User: The target is a response regulatory domain-containing protein from unclassified Bacteroidota. Where does this 94-residue minibinder sit on it?

Target: MDSMINIVLIDQHTTYRESLKTVLEQIDGFHVVQDSSDGNWANAIADIPIHLMIIDGSMGKEECTRMIKHAITKWKSIKTLILAMYREELEYDYGKAEVMLKSSVKREFEEKIKKMMTAQKDCLSH

Starting binder: GRYIRFEVDAESDEVFVVSRDVPLDPSLSRVRDVGGGPLVRRLSGGRLRLEVEKSFLEDLEDEEELDPVEVDMRLLAVVDAARRAAAELPVEED

Backbone model:
């Protein structure tokens, strides 16, 4: 039970979203507690801590930013990962949110997410 | 050949393997950099021909084949990018 990472996944492309959920749940300690096609997900989640929100970047910067701000009101330490369609979007500025390609392999998702969960607050990356 | 050719239906997520062993075709258009370098050709009726390197089916760092759900996930992401990129391409005749 320790080191569990609870994930919310938001992506309008149902088939991709279902495939990514399956891939993520193959990783020890990862649990996708909710997946949704839109931003109405937060009203349905029981009292469980959420550590990571993965958002499809094609929804647009304004919508992604709105969802991030909303999530922080409920989970102060929630991390955010934006899924980019094109490699050039990896340099797009989402503030503290991280960005990675939708076409990444499972190992890349695992490595990125684990880094996000151990970064910063504990000054591990200095 | 080092490529796998898929055809993508105009209106669905269905991806069909057309050939598992095609050579590099230098006339194909590259999709904007989506990680993995897929090649695309716009076909009539809104269909797409998508070609990926066989290494797209592997984790290059581990040199292991991806399982089917990872392949599906990656192909679906590339198809979305290819459809967006293909809007500017001429229609090719087969």
């Amino acid at each position: 039970m320790d080191s569990m990472i609870n994930i919310v996944l938001i992506d309008q492309h149902t088939t991709y979203r279902e495939s990514l959920k399956t891939v993520l749940e193959q990783i020890d300690g990862f649990h996708v507690v909710q997946d949704s096609s839109d931003g109405n997900w937060a009203n349905a989640i029981a009292d469980i801590p959420i550590h990571l929100m993965i958002i499809d970047g094609s929804m647009g910067k304004e919508e992604c930013t709105r969802m991030i701000k909303h999530a922080i009101t409920k989970w102060k330490s929630i991390k955010t990962l934006i899924l980019a369609m094109y490699r050039e979007e990896l340099e797009y500025d989402y503030g503290k949110a991280e960005v990675m390609l939708k076409s990444s392999v499972k190992r890349e998702f695992e490595e990125k997410i684990k880094k996000m969960m151990t970064a910063q607050k504990d000054c591990l990356s200095h | 050949g080092r490529y796998i050719r898929f055809e993508v239906d105009a209106e669905s997520d269905e991806v069909f393997v057309v050939s598992r062993d095609v050579p590099l075709d230098p006339s194909l258009s590259r999709v904007r950099d989506v990680g993995g370098g897929p090649l695309v050709r716009r076909l009539s009726g809104g269909r797409l021909r998508l070609e990926v390197e066989k290494s797209f089916l592997e984790d290059l760092e581990d040199e292991e084949e991806l399982d089917p759900v990872e392949v599906d996930m990656r192909l679906l992401a590339v198809v979305d990018a290819a459809r967006r990129a293909a809007a500017e391409l001429p229609v090719e005749e087969d």

Advisor: Its second helix lies across target Y16, L20, V23 and F109, and reaches the target loops carrying H13, M85, Y86 and K102 to V105. Binder loops add charged contacts around the edge. All structures and binding effects here are computed, not measured. Residues not labelled as the target's belong to the binder.

User: The first trial is E70D/A81W. E70 hydrogen-bonds to target K106's backbone, and A81 touches target M85 and Y86. Does complementarity improve?

Advisor: No, predicted binding worsens greatly. D70 keeps its bond, but W81 loses alanine's backbone hydrogen bond to target Y86. Tryptophan may be too bulky, though either mutation could contribute. The starting design remains the current lead, the base for each trial until something beats it.

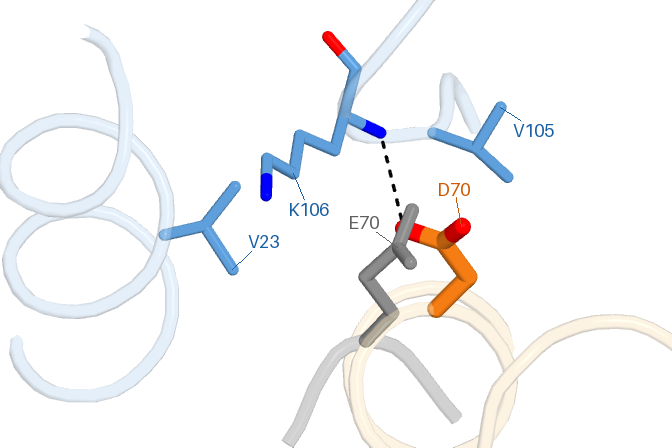
E70D, old side chain gray and new orange, with target V23, V105 and K106 in blue. Only one of the repeated predictions is pictured each time, with dashes for its possible hydrogen bonds; the text follows the consensus of the predictions, so the two can differ.

User: M73 nestles among target Y16, S19, L20, V23 and F109, while R74 hydrogen-bonds to target S103's backbone. Does M73S/R74A hold on as well?

Advisor: No, it is predicted to hold less well. S73 misses target V23 and F109, and A74 loses the hydrogen bond. Both side chains are probably too short.

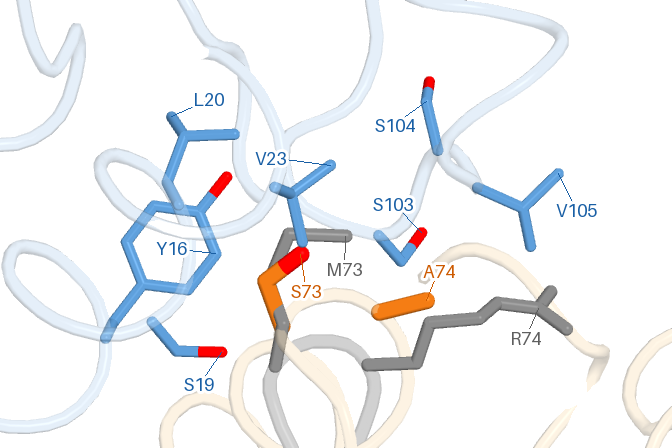
M73S/R74A with target Y16, L20, V23 and S103.

User: R74 also rests on target V105, and D80 hydrogen-bonds to target H13. Does R74Q/D80N make the binder stickier?

Advisor: No, much less sticky in the prediction. Q74 keeps its bond but leaves target V105, N80 touches target H13 without bonding, and E61 loses its salt bridge to target R107. These losses may add up.

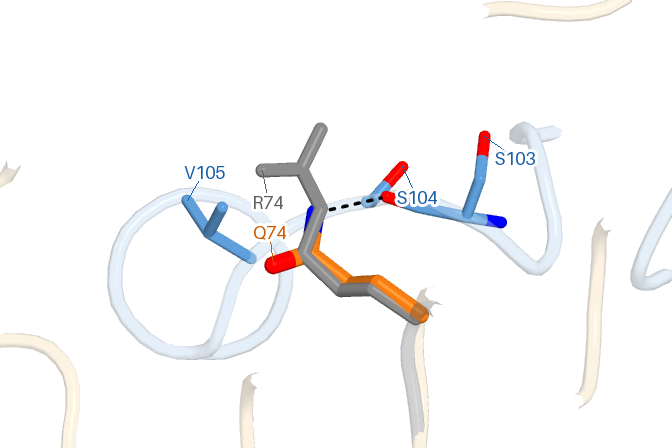
R74Q with target S103, S104 and V105.

User: E61 pairs with target R107 but lies near negatively charged target E111, and E70 bonds to target K106. Does E61K/E70V improve the fit?

Advisor: No, modelled binding is far worse, with no reliable placement. Lysine may repel target R107, and valine's side chain cannot hydrogen-bond.

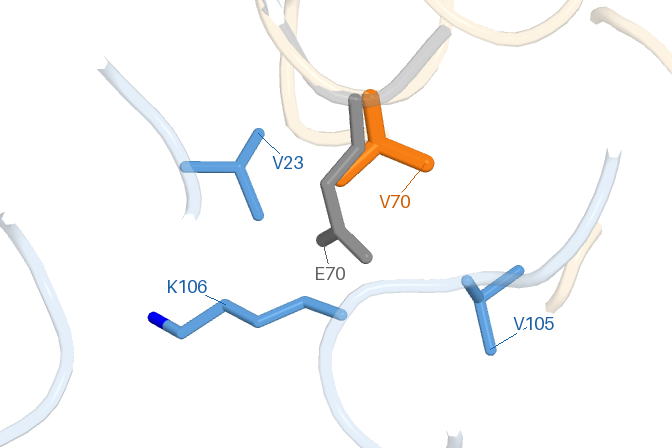
E70V with target V23, V105 and K106.

User: D13 hydrogen-bonds to target H13 and T15, and V78 grazes target S103. Does D13N/V78A keep its grip?

Advisor: No, the predicted grip is far weaker and the pose uncertain. Aspartate's charge may matter, or valine may support the binder's own packing.

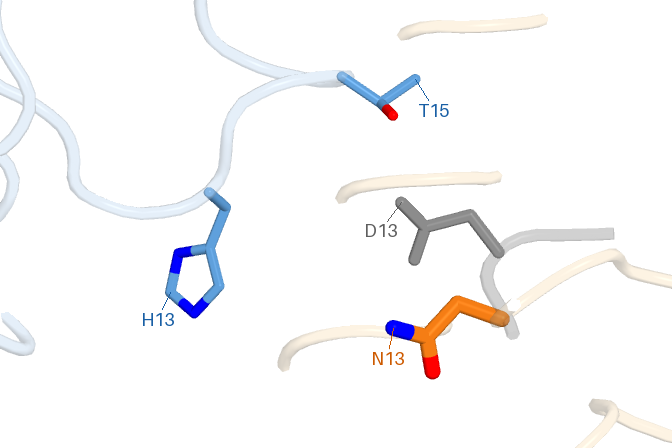
D13N with target H13 and T15.

User: R32 forms a salt bridge with target E88, and both it and A81 touch target Y86. Is R32Y/A81V stickier?

Advisor: No, it is computed to be far less sticky. Both still touch target Y86, but the salt bridge and position 81's backbone hydrogen bond disappear. Lost charge and crowding by valine are plausible causes.

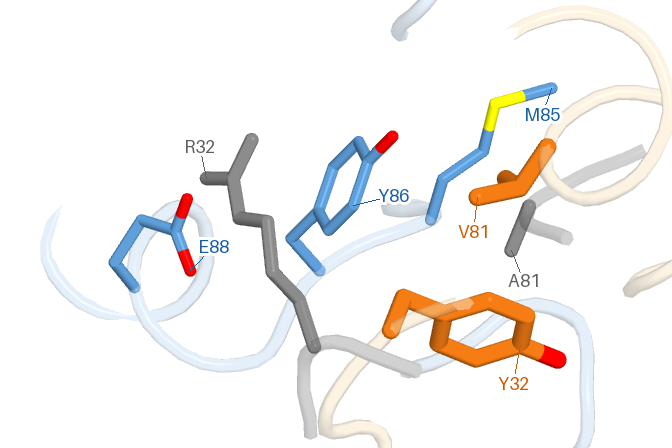
R32Y/A81V with target M85, Y86 and E88.

User: D67 hydrogen-bonds to target Q26, and L76 lies against target H13, T15 and Y16. Does D67Y/L76I improve complementarity?

Advisor: No, predicted binding falls sharply. Y67 finds no stable partner, and I76 keeps only target Y16. Branching nearer the backbone may suit this helix position poorly.

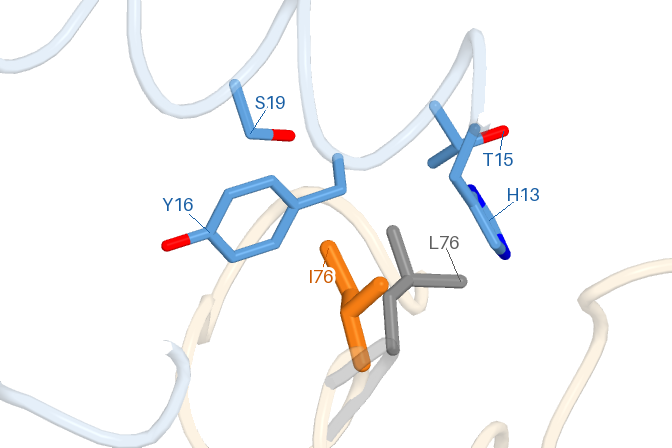
L76I with target H13, T15 and Y16.

User: V34 touches target Y86, and A77 tucks against target Y16, K102 and S103. Does V34I/A77W hold on as well as before?

Advisor: No, its modelled hold is far poorer, and no dependable pose emerges. Tryptophan probably cannot fit alanine's space.

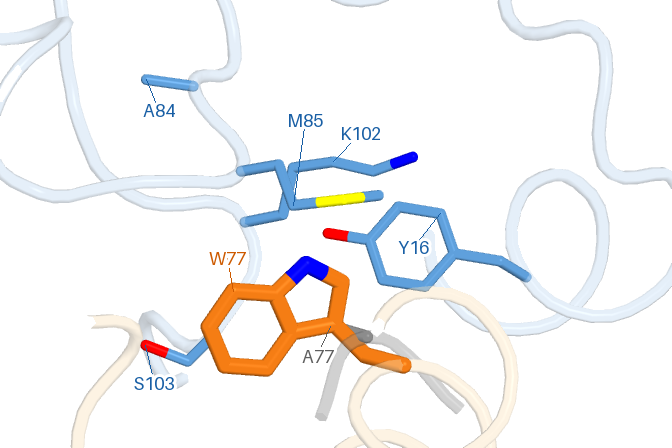
A77W with target Y16, K102 and S103.

User: V34L/E61D alters the residues facing target Y86 and R107, respectively. Is it stickier?

Advisor: No, it is expected to be less sticky. L34 and D61 keep those partners, but D59 loses its salt bridge to target R107. The shorter acid may disturb how that arginine is shared.

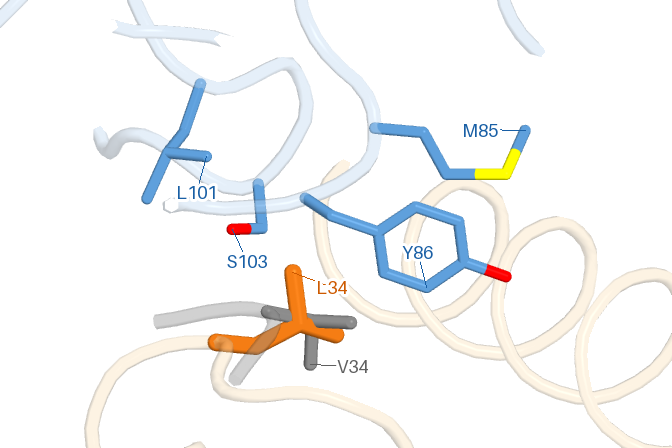
V34L with target M85, Y86 and S103.

User: L66 contacts target V105, and L76 leans on target Y16 and its neighbours. Does L66W/L76E fit better?

Advisor: No, computed binding is much worse, without a trustworthy pose. Burying glutamate's charge is probably costly, and tryptophan may crowd the loop.

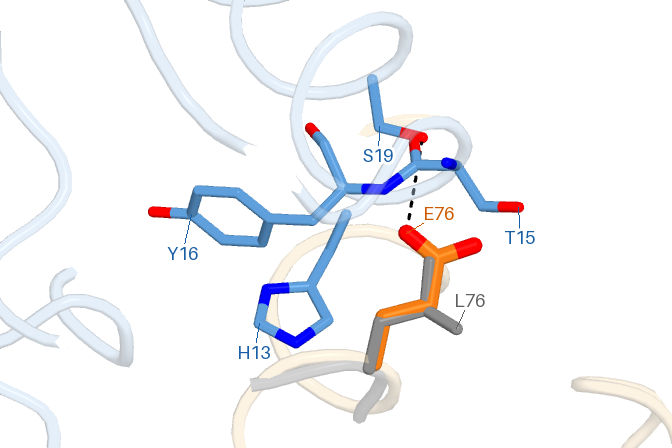
L76E with target H13, T15 and Y16.

User: R74T/A81Y changes the arginine bonded to target S103 and the alanine against target M85 and Y86. Does it hold on as well?

Advisor: No, far less well in the prediction, which leaves its placement unresolved. Threonine may lack reach, while tyrosine may lack room.

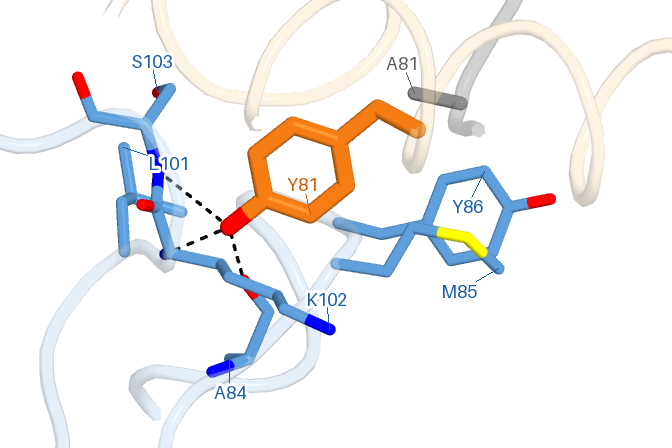
A81Y with target M85, Y86 and S103.

User: D33 and target R87 share a hydrogen bond between backbones, and G36 brushes that arginine. Is D33A/G36M stickier?

Advisor: No, predicted stickiness drops steeply, and the pose is unclear. Either mutation might reshape the loop and misalign the backbones.

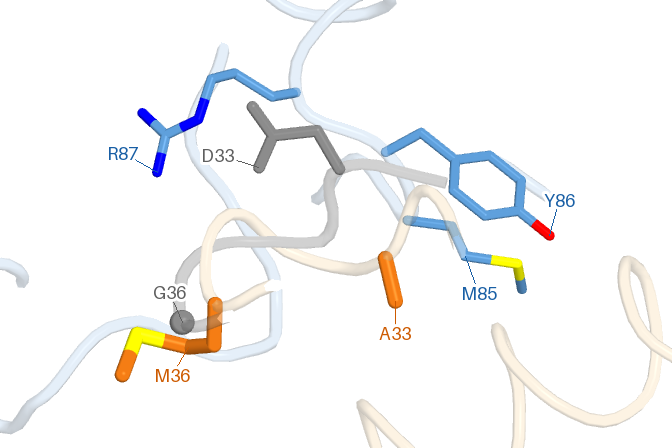
D33A/G36M laid onto the earlier design's pose, with target M85, Y86 and R87.

User: D33E/A77E changes that same partner of target R87 and the alanine beside target Y16. Does complementarity improve?

Advisor: No, modelled binding worsens greatly, with no convincing pose. Despite nearby target K102, glutamate may be too large for position 77.

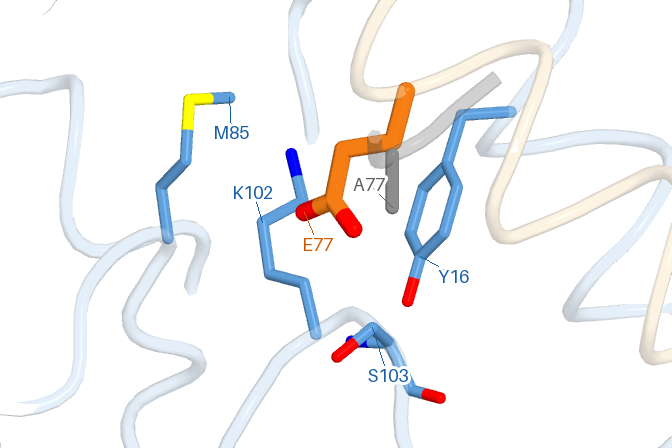
A77E with target Y16, K102 and S103.

User: D13R/D33E replaces the aspartates bonded to target H13 and T15 and to target R87. Does it keep its hold?

Advisor: No, the expected hold is far weaker, and its contacts are uncertain. Arginine's side chain cannot accept hydrogen bonds as aspartate's does, though D33E may also contribute.

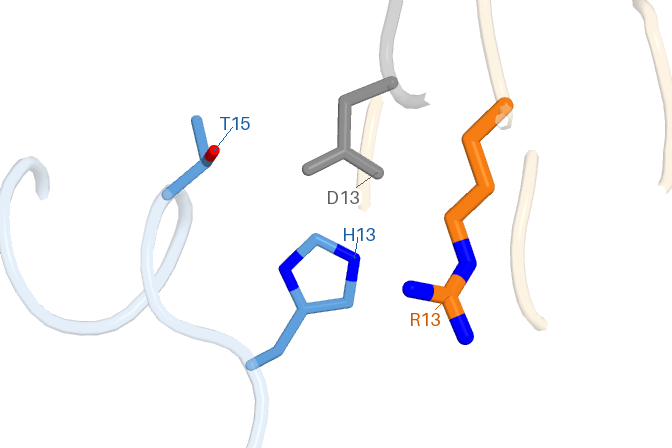
D13R with target H13 and T15.

User: G36 skims target R87, and D59 pairs with target R107. Does G36Y/D59T add stickiness?

Advisor: No, it is predicted to be less sticky. Neither new residue makes lasting target contact, so the lost salt bridge is a likely cost.

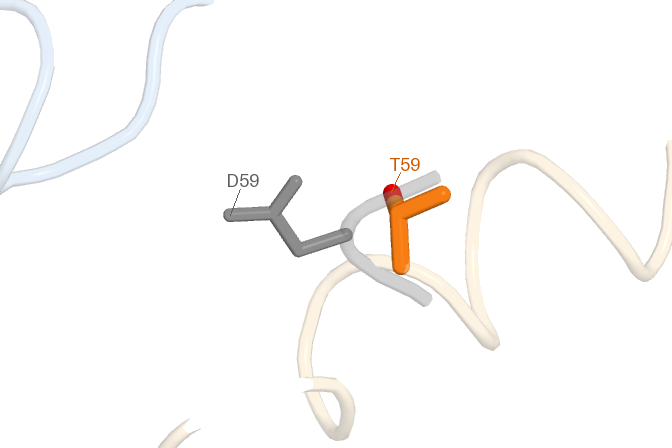
D59T, with the old binder laid onto the new pose and no target residue close enough to draw.

User: K54, in the first helix, has no regular target partner, while R84 rests on target M85 and Y86. Does K54D/R84E improve the fit?

Advisor: No, predicted binding is about unchanged. D54 stays unengaged, and E84 hydrogen-bonds to target Y86. D62 and D67 gain salt bridges to target R107 and K106, respectively. However, D13's bond and L76's contact with target H13 go, as does V69's contact with target S19. Gains and losses may cancel.

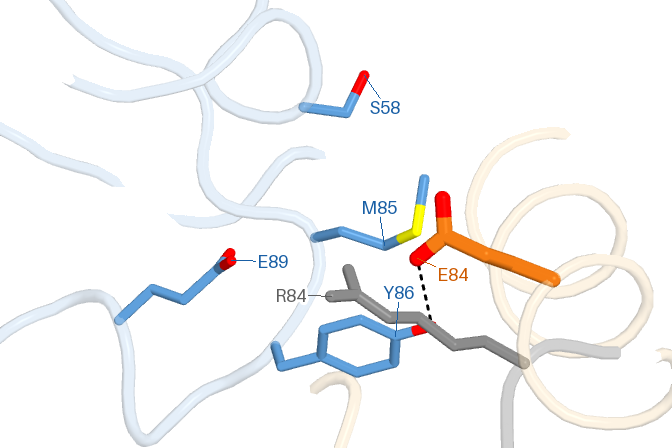
R84E with target M85, Y86 and E89.

User: D80N/R84E changes the aspartate bonded to target H13 and the arginine on target M85 and Y86. Does it hold on as well?

Advisor: Yes, and even better in the prediction, so it becomes the current lead. N80 touches target H13 without bonding, E84 bonds to target Y86, and the other shifts match the previous trial. Neutral N80 might avoid repelling E84 one helical turn away, but neither mutation is tested alone.

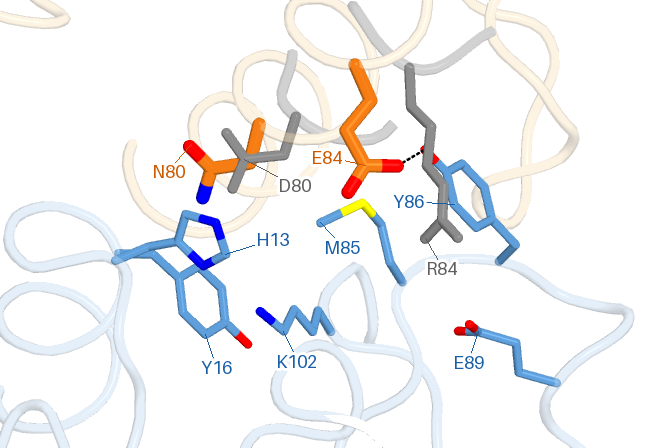
D80N/R84E with target H13, M85 and Y86.

User: On that new lead, G37Q/G45N replaces loop glycines with no consistent target contact. Is it stickier?

Advisor: Yes, it is computed to be stickier and becomes the current lead. Neither new residue engages the target, and E61's packing and D62's salt bridge with target R107 disappear. The contacts do not explain the gain, though stiffer loops might.

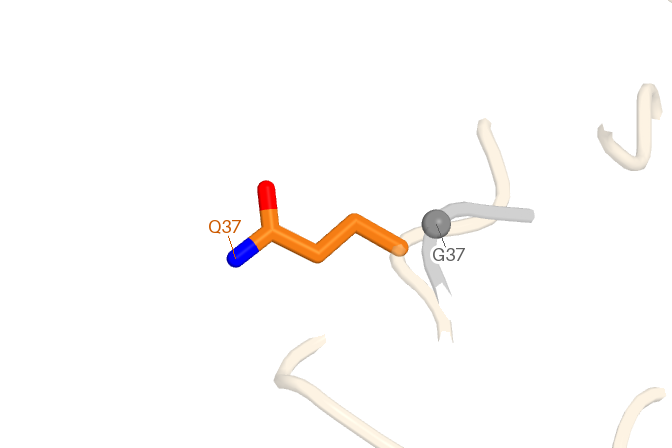
G37Q, with no target residue close enough to draw.

User: Which design is best overall?

Advisor: The one carrying G37Q/G45N/D80N/R84E, predicted to bind far better than the start.

Final binder: GRYIRFEVDAESDEVFVVSRDVPLDPSLSRVRDVGGQPLVRRLSNGRLRLEVEKSFLEDLEDEEELDPVEVDMRLLAVVNAAREAAAELPVEED

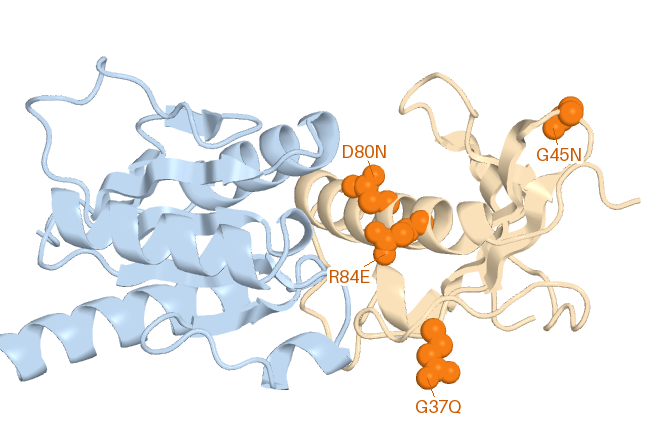
The final complex, target pale blue and binder pale orange, with side chains that differ from the start as orange spheres.

User: What does this target want from a binder?

Advisor: Mutations come in pairs here, so individual preferences are inferred. The predictions favor a helix with long, hydrophobic M73 reaching target V23 and F109, L76 against target T15 and Y16, and small alanines at 77 and 81. E70 and R74 supply hydrogen bonds to the target's backbone, and neutral N80 works together with acidic E84 near target H13 and Y86.

Around that helix, they favor D13 beside target T15, R32 opposite target E88, D33 along target R87, acids facing target K106 and R107, and Q37 with N45 in the loops. They disfavor bulk at 77 or 81, shorter side chains at 73 and 74, charge or early branching at 76, and positive charge at 13 or 61.